# Tuning a helical minibinder against NrdR

The starting design was a 73-residue minibinder that laid its first and third helices against a helical patch of NrdR, a bacterial transcriptional repressor.

Target sequence: MKCRQCDAPDTRVIDSRNTDDGAAVRRRRSCPACEHRFTTFERYEEAPLQVLKRNGDRELFLRSKVQSGIEHAVKGRPVSAEQVVAIVDRVEETARTAGSPVETHALGEAVLDSLKELDLVSAMRFASVYRHFQDLADFERAASELSEP

Starting binder: SDKEEYERIMSELFKLIDRQIEALENNASYEEHKAIYDEALALRDRYYKKFGKKDFYIEKAVSVMEVAMRRAQ

Modelled complex:
């Protein structure tokens, strides 16, 4: 790791400690060129979750696109923002468990299953648009269809 | 053709979905929910008879309609 003070290419680790209940490693580093000392953290990086589009191409899973589709299905319904976030969390967990890449229709199915337990009107609204979903962009486009009177 | 039959089935399912939404919003009777559910089952059976397999979209719509019917009981 490069020195923050003089940009020397390599710094020496002089201390390491587990932190955040083992979720990170805190390291103290010293620059051999200028003797500057600083602290770094190492954390697990989550593997990218990919979505398989209907045309066979792949795209990154984006929580915001899935959340947008849910928000529009529940518009005007007794469904809280916290419940919407909980659905998105469940859908992402289901997708990670199923393995990358996850098919777009499987994401839609997971959303529909969660809405069915929560609010049947929202579930049927989502069902009316989700059958044509080809990719994550369709989650966002469904919003304009459901929002129109 | 197979494409035309698929599209007819899905068009009928759409009408049932719209009817289901209206029934839920108006607190319709169990009998109305049951009628919707029975028609959805008939569409599901028609799809299976024609194509020899289940359609996951139809199956999920039927499952939501079943819950709606049971809650109206």
């Amino acid at each position: 790791m490069k020195c923050r003070q003089c940009d020397a290419p390599d710094t020496r680790v002089i201390d390491s400690r587990n932190t955040d209940d083992g979720a990170a490693v805190r390291r103290r580093r010293s620059c051999p060129a200028c003797e500057h000392r600083f602290t770094t953290f190492e954390r697990y990086e989550e593997a990218p979750l990919q979505v398989l589009k209907r045309n066979g191409d792949r795209e990154l899973f984006l929580r915001s696109k899935v959340q947008s589709g849910i928000e529009h299905a529940v518009k005007g319904r007794p469904v809280s923002a916290e419940q919407v976030v909980a659905i998105v969390d469940r859908v992402e967990e289901t997708a990670r468990t199923a393995g990358s890449p996850v098919e777009t229709h499987a994401l839609g199915e997971a959303v529909l299953d969660s809405l069915k337990e929560l609010d049947l009107v929202s579930a049927m609204r989502f069902a009316s648009v989700y059958r044509h979903f080809q990719d994550l962009a369709d989650f966002e486009r469904a919003a304009s269809e459901l929002s129109e009177p | 053709s197979d494409k035309e039959e698929y599209e007819r089935i899905m068009s009928e399912l759409f009408k049932l979905i719209d009817r289901q939404i209206e029934a839920l919003e108006n607190n319709a009777s169990y009998e109305e929910h049951k009628a919707i559910y029975d028609e959805a089952l008939a569409l599901r059976d028609r799809y299976y008879k024609k194509f020899g397999k289940k359609d996951f979209y139809i199956e999920k719509a039927v499952s939501v309609m079943e819950v709606a019917m049971r809650r109206a009981q």

All structures and binding outcomes here were computed, with no measurements behind them. Residues numbered above 100 belong to the target, and all others named belong to the binder.

On helix 1, I17, Q20, I21 and L24 covered the surface around target L120, V121 and M124, while E25 formed a salt bridge with target R125. Helix 3 ran from F56 and Y57, beside target Y130, through V64 to R71 at target L120. Each mutant was compared with its parent, the best design up to that point.

## Helix 1 and the aromatic end of the interface

The first mutant, Q20A with F56P, was predicted to bind better. Q20 had rested on target M124, and F56 on H105 and Y130, whereas both replacements only grazed the target. Alanine favors helices and proline can suit a helix's first turn, so the gain may have come from the backbone, though neither substitution was tested alone. This became the parent.

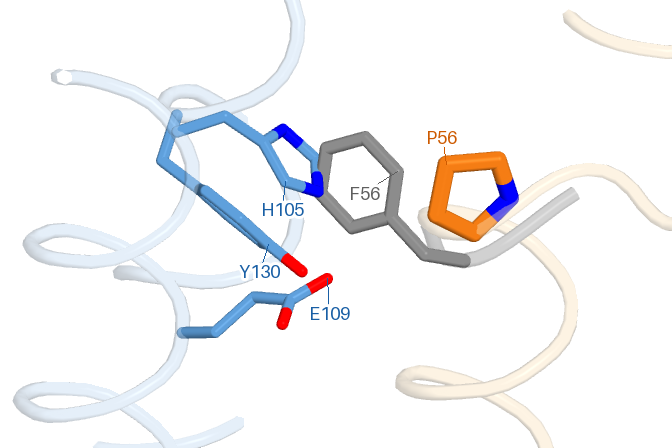
F56P near target H105, E109 and Y130, with the old side chain gray, the new one orange and target residues blue. Each close-up shows one of several predicted models, with close polar atoms joined by dashes; only those that persist from model to model count as bonds in the text.

I21M scored far below the parent. I21 had sat against target M124 and R125, and the mutant could not be placed reliably. A compact, branched side chain may have fitted there better than a long, flexible one.

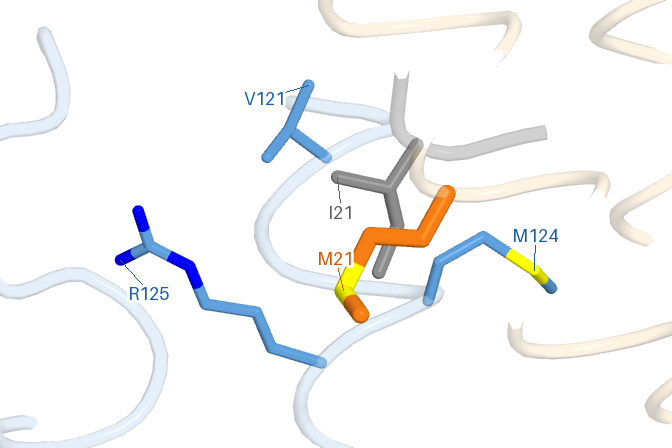
I21M beside target V121, M124 and R125.

Y57S, S63Y and V64Y together were predicted to weaken binding greatly, and gave no dependable pose. Y57 had contacted target H105, Y130 and R131, S63 had skimmed K116, and V64 had nestled among K116, A123 and M124. Crowding by the new tyrosines was plausible, as was the loss of Y57's contacts.

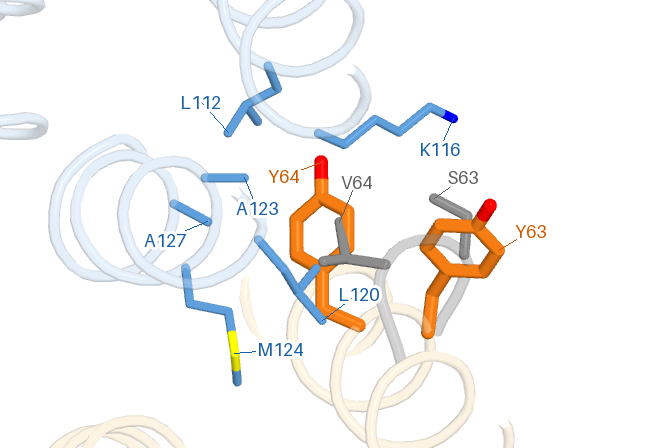
V64Y and S63Y near target K116, A123 and M124.

F14Q raised predicted affinity and was carried forward. The phenylalanine had leaned on target S128 and R131, while glutamine merely brushed S128. The contacts did not explain the gain, although this polar edge may have been a poor setting for a large hydrophobic ring.

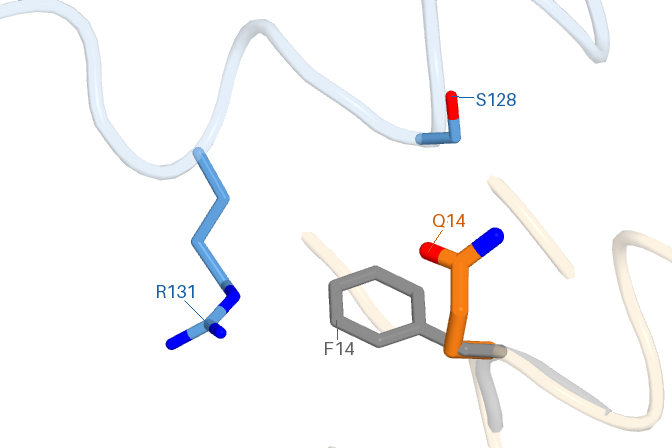
F14Q beside target S128 and R131.

M10D, Q14S and A68I scored about level with the parent and were not kept. D10 replaced methionine's packing on target R131 with a salt bridge, and hydrogen-bonded to H132. S14 lost touch with the target, I68 reached L120 and M124, and binder L13 met R131. The added contacts brought no net benefit.

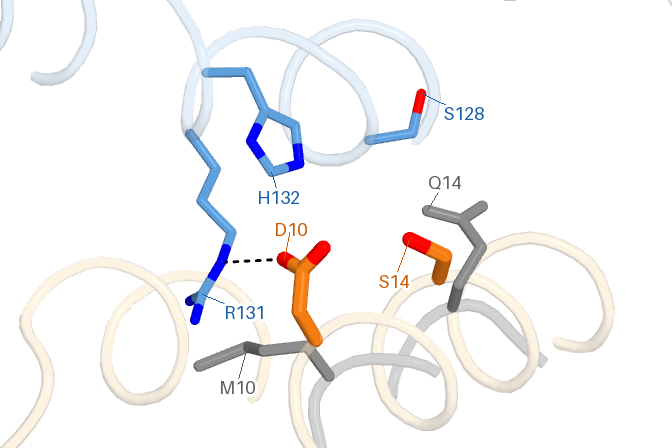
M10D and Q14S near target S128, R131 and H132.

## The surface around target L120 and M124

I17M, L24H and Y57H were predicted to bind far worse. Position 17 kept target M124 but lost S128, position 24 exchanged V121 for M124 while staying on L120, and H57 retained Y130 and R131. Binder M65 and R71 also lost their packing. Placing a polar histidine on the hydrophobic patch may have contributed.

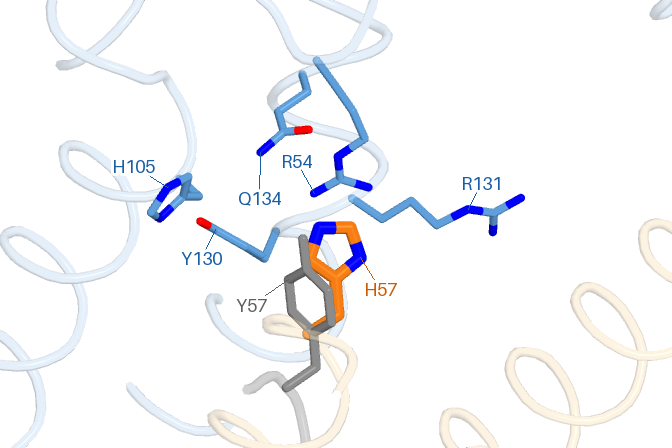
Y57H near target H105, Y130 and R131.

With L24I and E25L, predicted affinity was much lower and no trustworthy pose emerged. L24 had covered target L120 and V121, and E25 had touched V121 and paired with R125. Leucine could not supply that salt bridge, a likely cost, though the altered branching at 24 may also have mattered.

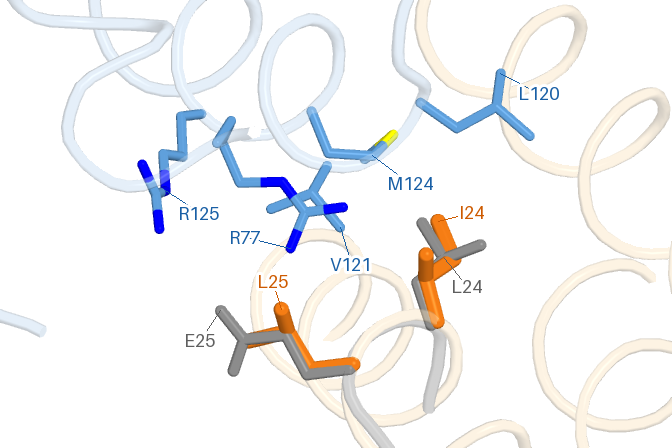
E25L and L24I, laid onto the parent's pose, near target L120, V121 and R125.

Y57E, V64N and A68V scored far below the parent, again without a reliable placement. The mutant removed the ring lying on target Y130 and R131, enlarged an alanine that had grazed L120, and put a polar amide where valine had met A123 and M124. The effects could not be separated.

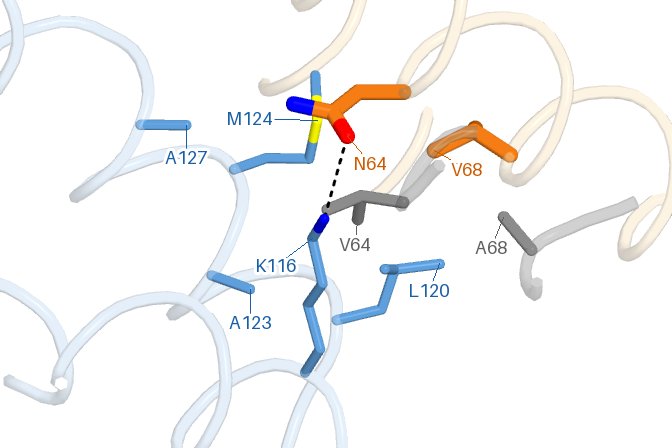
V64N and A68V near target L120, A123 and M124.

V64S alone was predicted to be very harmful. Serine kept target K116 but lost A123 and M124, and a new hydrogen bond from Y57 to the backbone of R131 did not compensate. This was the cleanest evidence that position 64 needed nonpolar bulk.

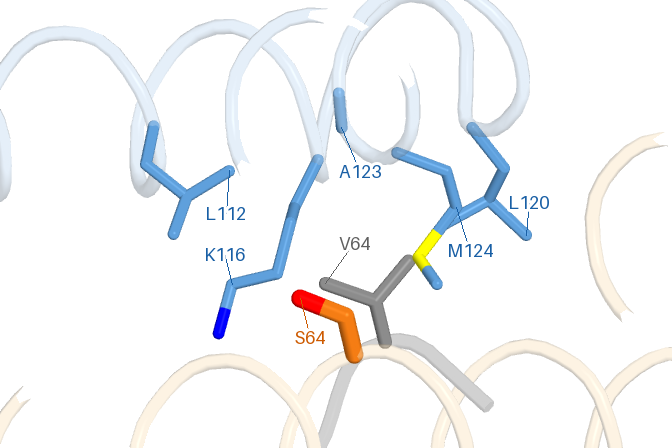
V64S beside target K116, A123 and M124.

M10D, I17V and M65S were predicted to weaken binding sharply. D10 again engaged target R131 and H132, V17 kept isoleucine's partners, and binder Y6, D55 and V64 gained contacts. S65, however, scarcely reached M124, which methionine had covered. Since M10D had appeared in a harmless combination, thinner packing from 17 and 65 seemed the likelier cause.

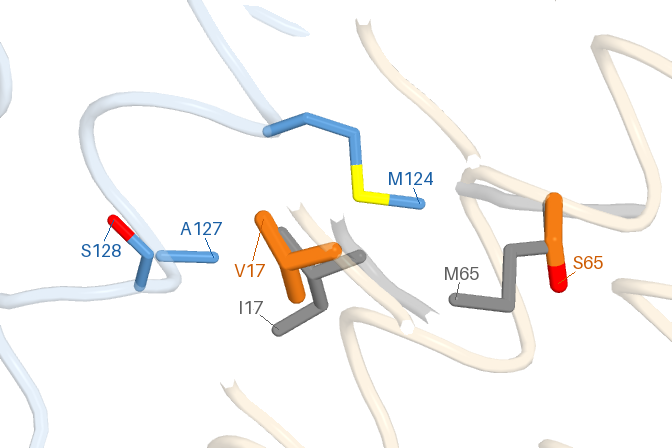
I17V and M65S near target M124, A127 and S128.

## Helix 3 and the region from target L112 to R131

H33Y, Y57Q and K60M were predicted to strengthen binding, and all three entered the parent. K60 had lain on target E109 and L112 and paired with D113. Methionine gave up that salt bridge to sit among G108, L112, F126, A127 and Y130, a largely nonpolar pocket.

Where Y57 had rested on Y130 and R131, Q57 hydrogen-bonded to R131 and to the backbone of A127 and S128. Binder P56, A61 and V64 gained packing too, while position 33, on helix 2, made no steady contact before or after. The contacts pointed to 57 and 60, but no mutant isolated either.

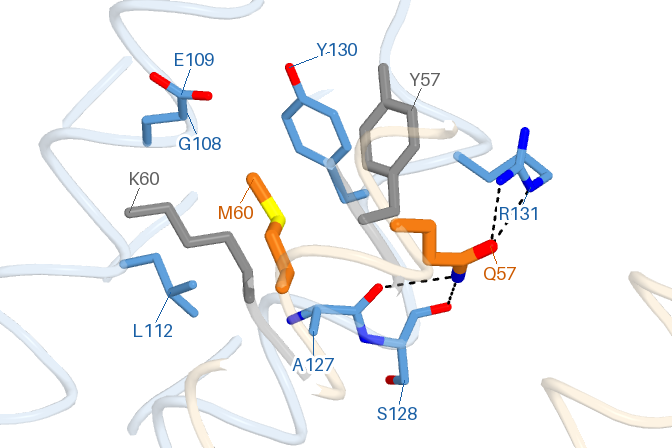
K60M and Y57Q near target L112, A127, S128, Y130 and R131.

E25D, M60E and R71L scored far below this new parent and could not be positioned with confidence. The substitutions shortened the acid that reached target R125, put a charge in place of the pocket-filling methionine, and removed the arginine bonded to K116's backbone. Any of these could have been costly.

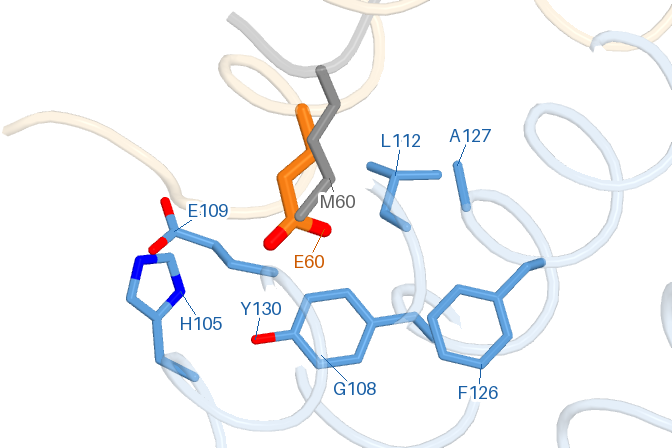
M60E near target L112, F126, A127 and Y130.

D55Q, Q57W and S63W lowered predicted affinity greatly. Loop residue 55 lost its salt bridge with target R131. W57 spread over L112, A127, Y130 and R131, and W63 lay on K116, but the hydrogen bonds from both positions disappeared. The binder shifted, gaining hydrogen bonds through Q14 and losing packing at M10, A20 and P56. Bulk apparently could not replace the original polar contacts.

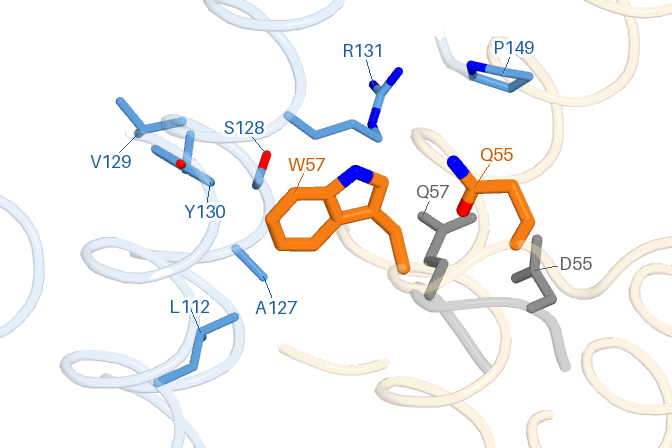
Q57W and D55Q near target L112, A127, Y130 and R131.

M10Q with K15A was predicted to be harmless but no improvement, so the parent stayed. Position 10 traded packing against target R131 for a hydrogen bond to it, perhaps an even exchange. Neither residue at 15 made a lasting contact.

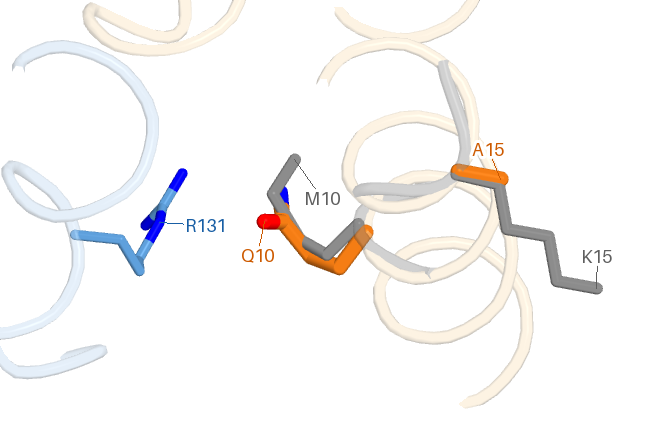
M10Q and K15A with target R131, the old binder laid onto the new pose.

## The central patch and its helix 1 flank

I21V with V64A was predicted to bind much worse. V21 kept target R125 but lost M124. V64 had touched L112, K116, L120, A123 and M124, of which alanine reached only M124, and binder A61 lost its contact there. The smaller side chains probably left the center underfilled.

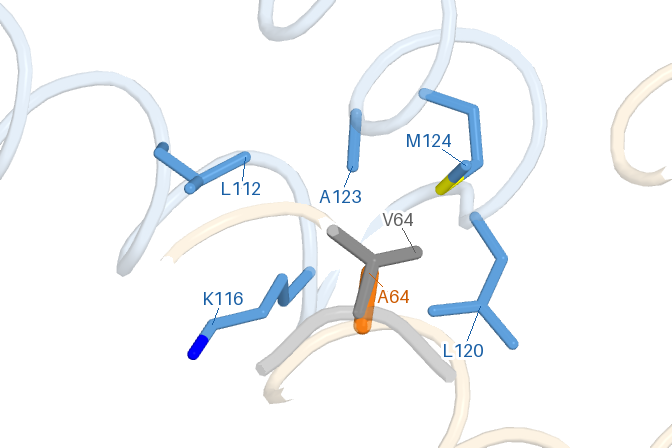
V64A among target L112, K116, L120, A123 and M124.

I21Q with V64F scored far lower than the parent. Q21 only brushed the M124 and R125 surface that isoleucine had covered. F64 kept valine's partners and added A127, but the binder moved, and M10, I17 and L24 each lost some packing. The ring may have wedged the interface out of register, although I21Q could have shared the blame.

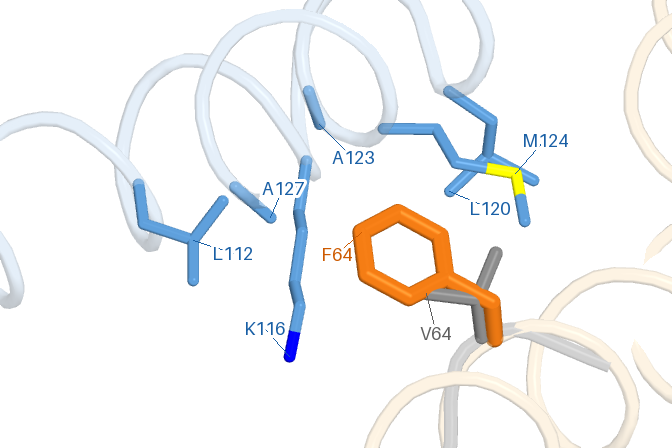
V64F near target L112, M124 and A127, the old binder laid onto the new pose.

E25L on its own was predicted to weaken binding severely. The salt bridge with target R125 vanished, and leucine settled on L120, V121 and M124 in a different pose. This suggested that the charge pair had helped set the binder's orientation.

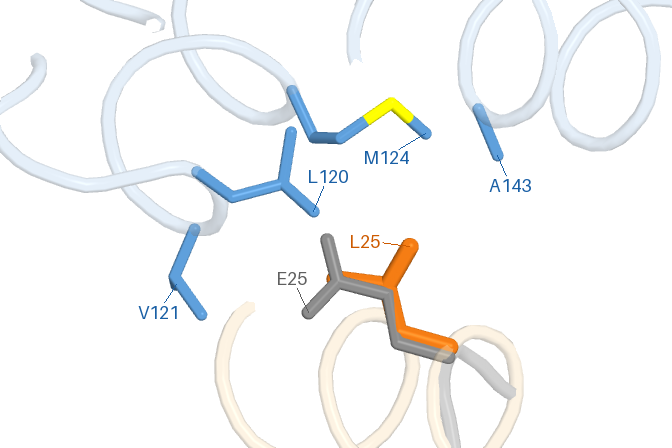
E25L near target L120, V121 and M124, the old binder laid onto the new pose.

D18Q left predicted affinity about unchanged and was not adopted. Neither side chain held a steady contact with the target, and the loss of P56's contact with target H105 carried no evident cost.

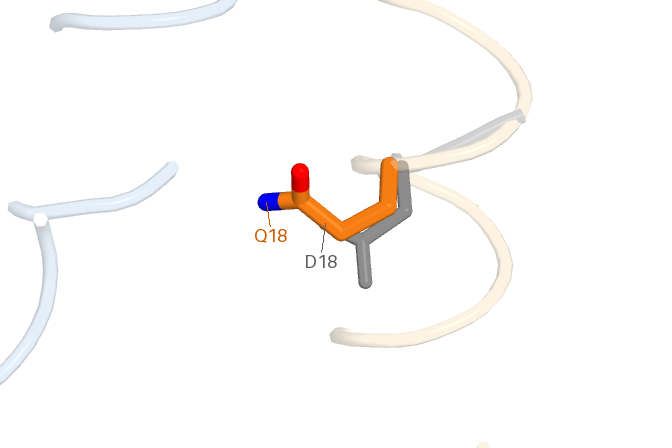
D18Q, with no target residue close enough to draw.

## What NrdR wanted from a binder

The best design carried F14Q, Q20A, H33Y, F56P, Y57Q and K60M. It was predicted to bind far better than the start, with a confidently modelled interface.

Final binder: SDKEEYERIMSELQKLIDRAIEALENNASYEEYKAIYDEALALRDRYYKKFGKKDPQIEMAVSVMEVAMRRAQ

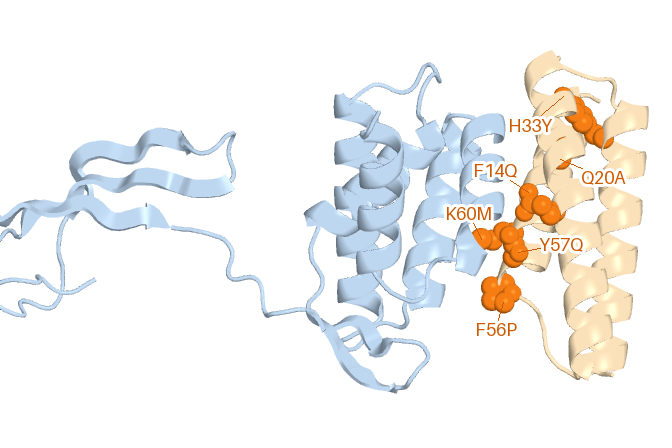
The final complex, with the target pale blue, the binder pale orange and side chains that differ from the start as orange spheres.

The predictions favored a closely fitted hydrophobic center over target L120, V121 and M124, built from I17, I21, L24, V64 and M65. The evidence was strongest for isoleucine at 21 and valine at 64, where every mutant scored far lower, including a single substitution at each. Around that center, they favored glutamate at 25 to pair with target R125 and, as a combination, methionine at 60 in the pocket by L112 and F126 with glutamine at 57 bonding to the target backbone.

The edges were more forgiving: glutamine outscored phenylalanine at 14, and positions 10, 15 and 18 tolerated change. The predictions argued against resizing the central side chains or making them polar, giving up the E25 salt bridge, and adding large aromatics along helix 3 simply to touch more of the target.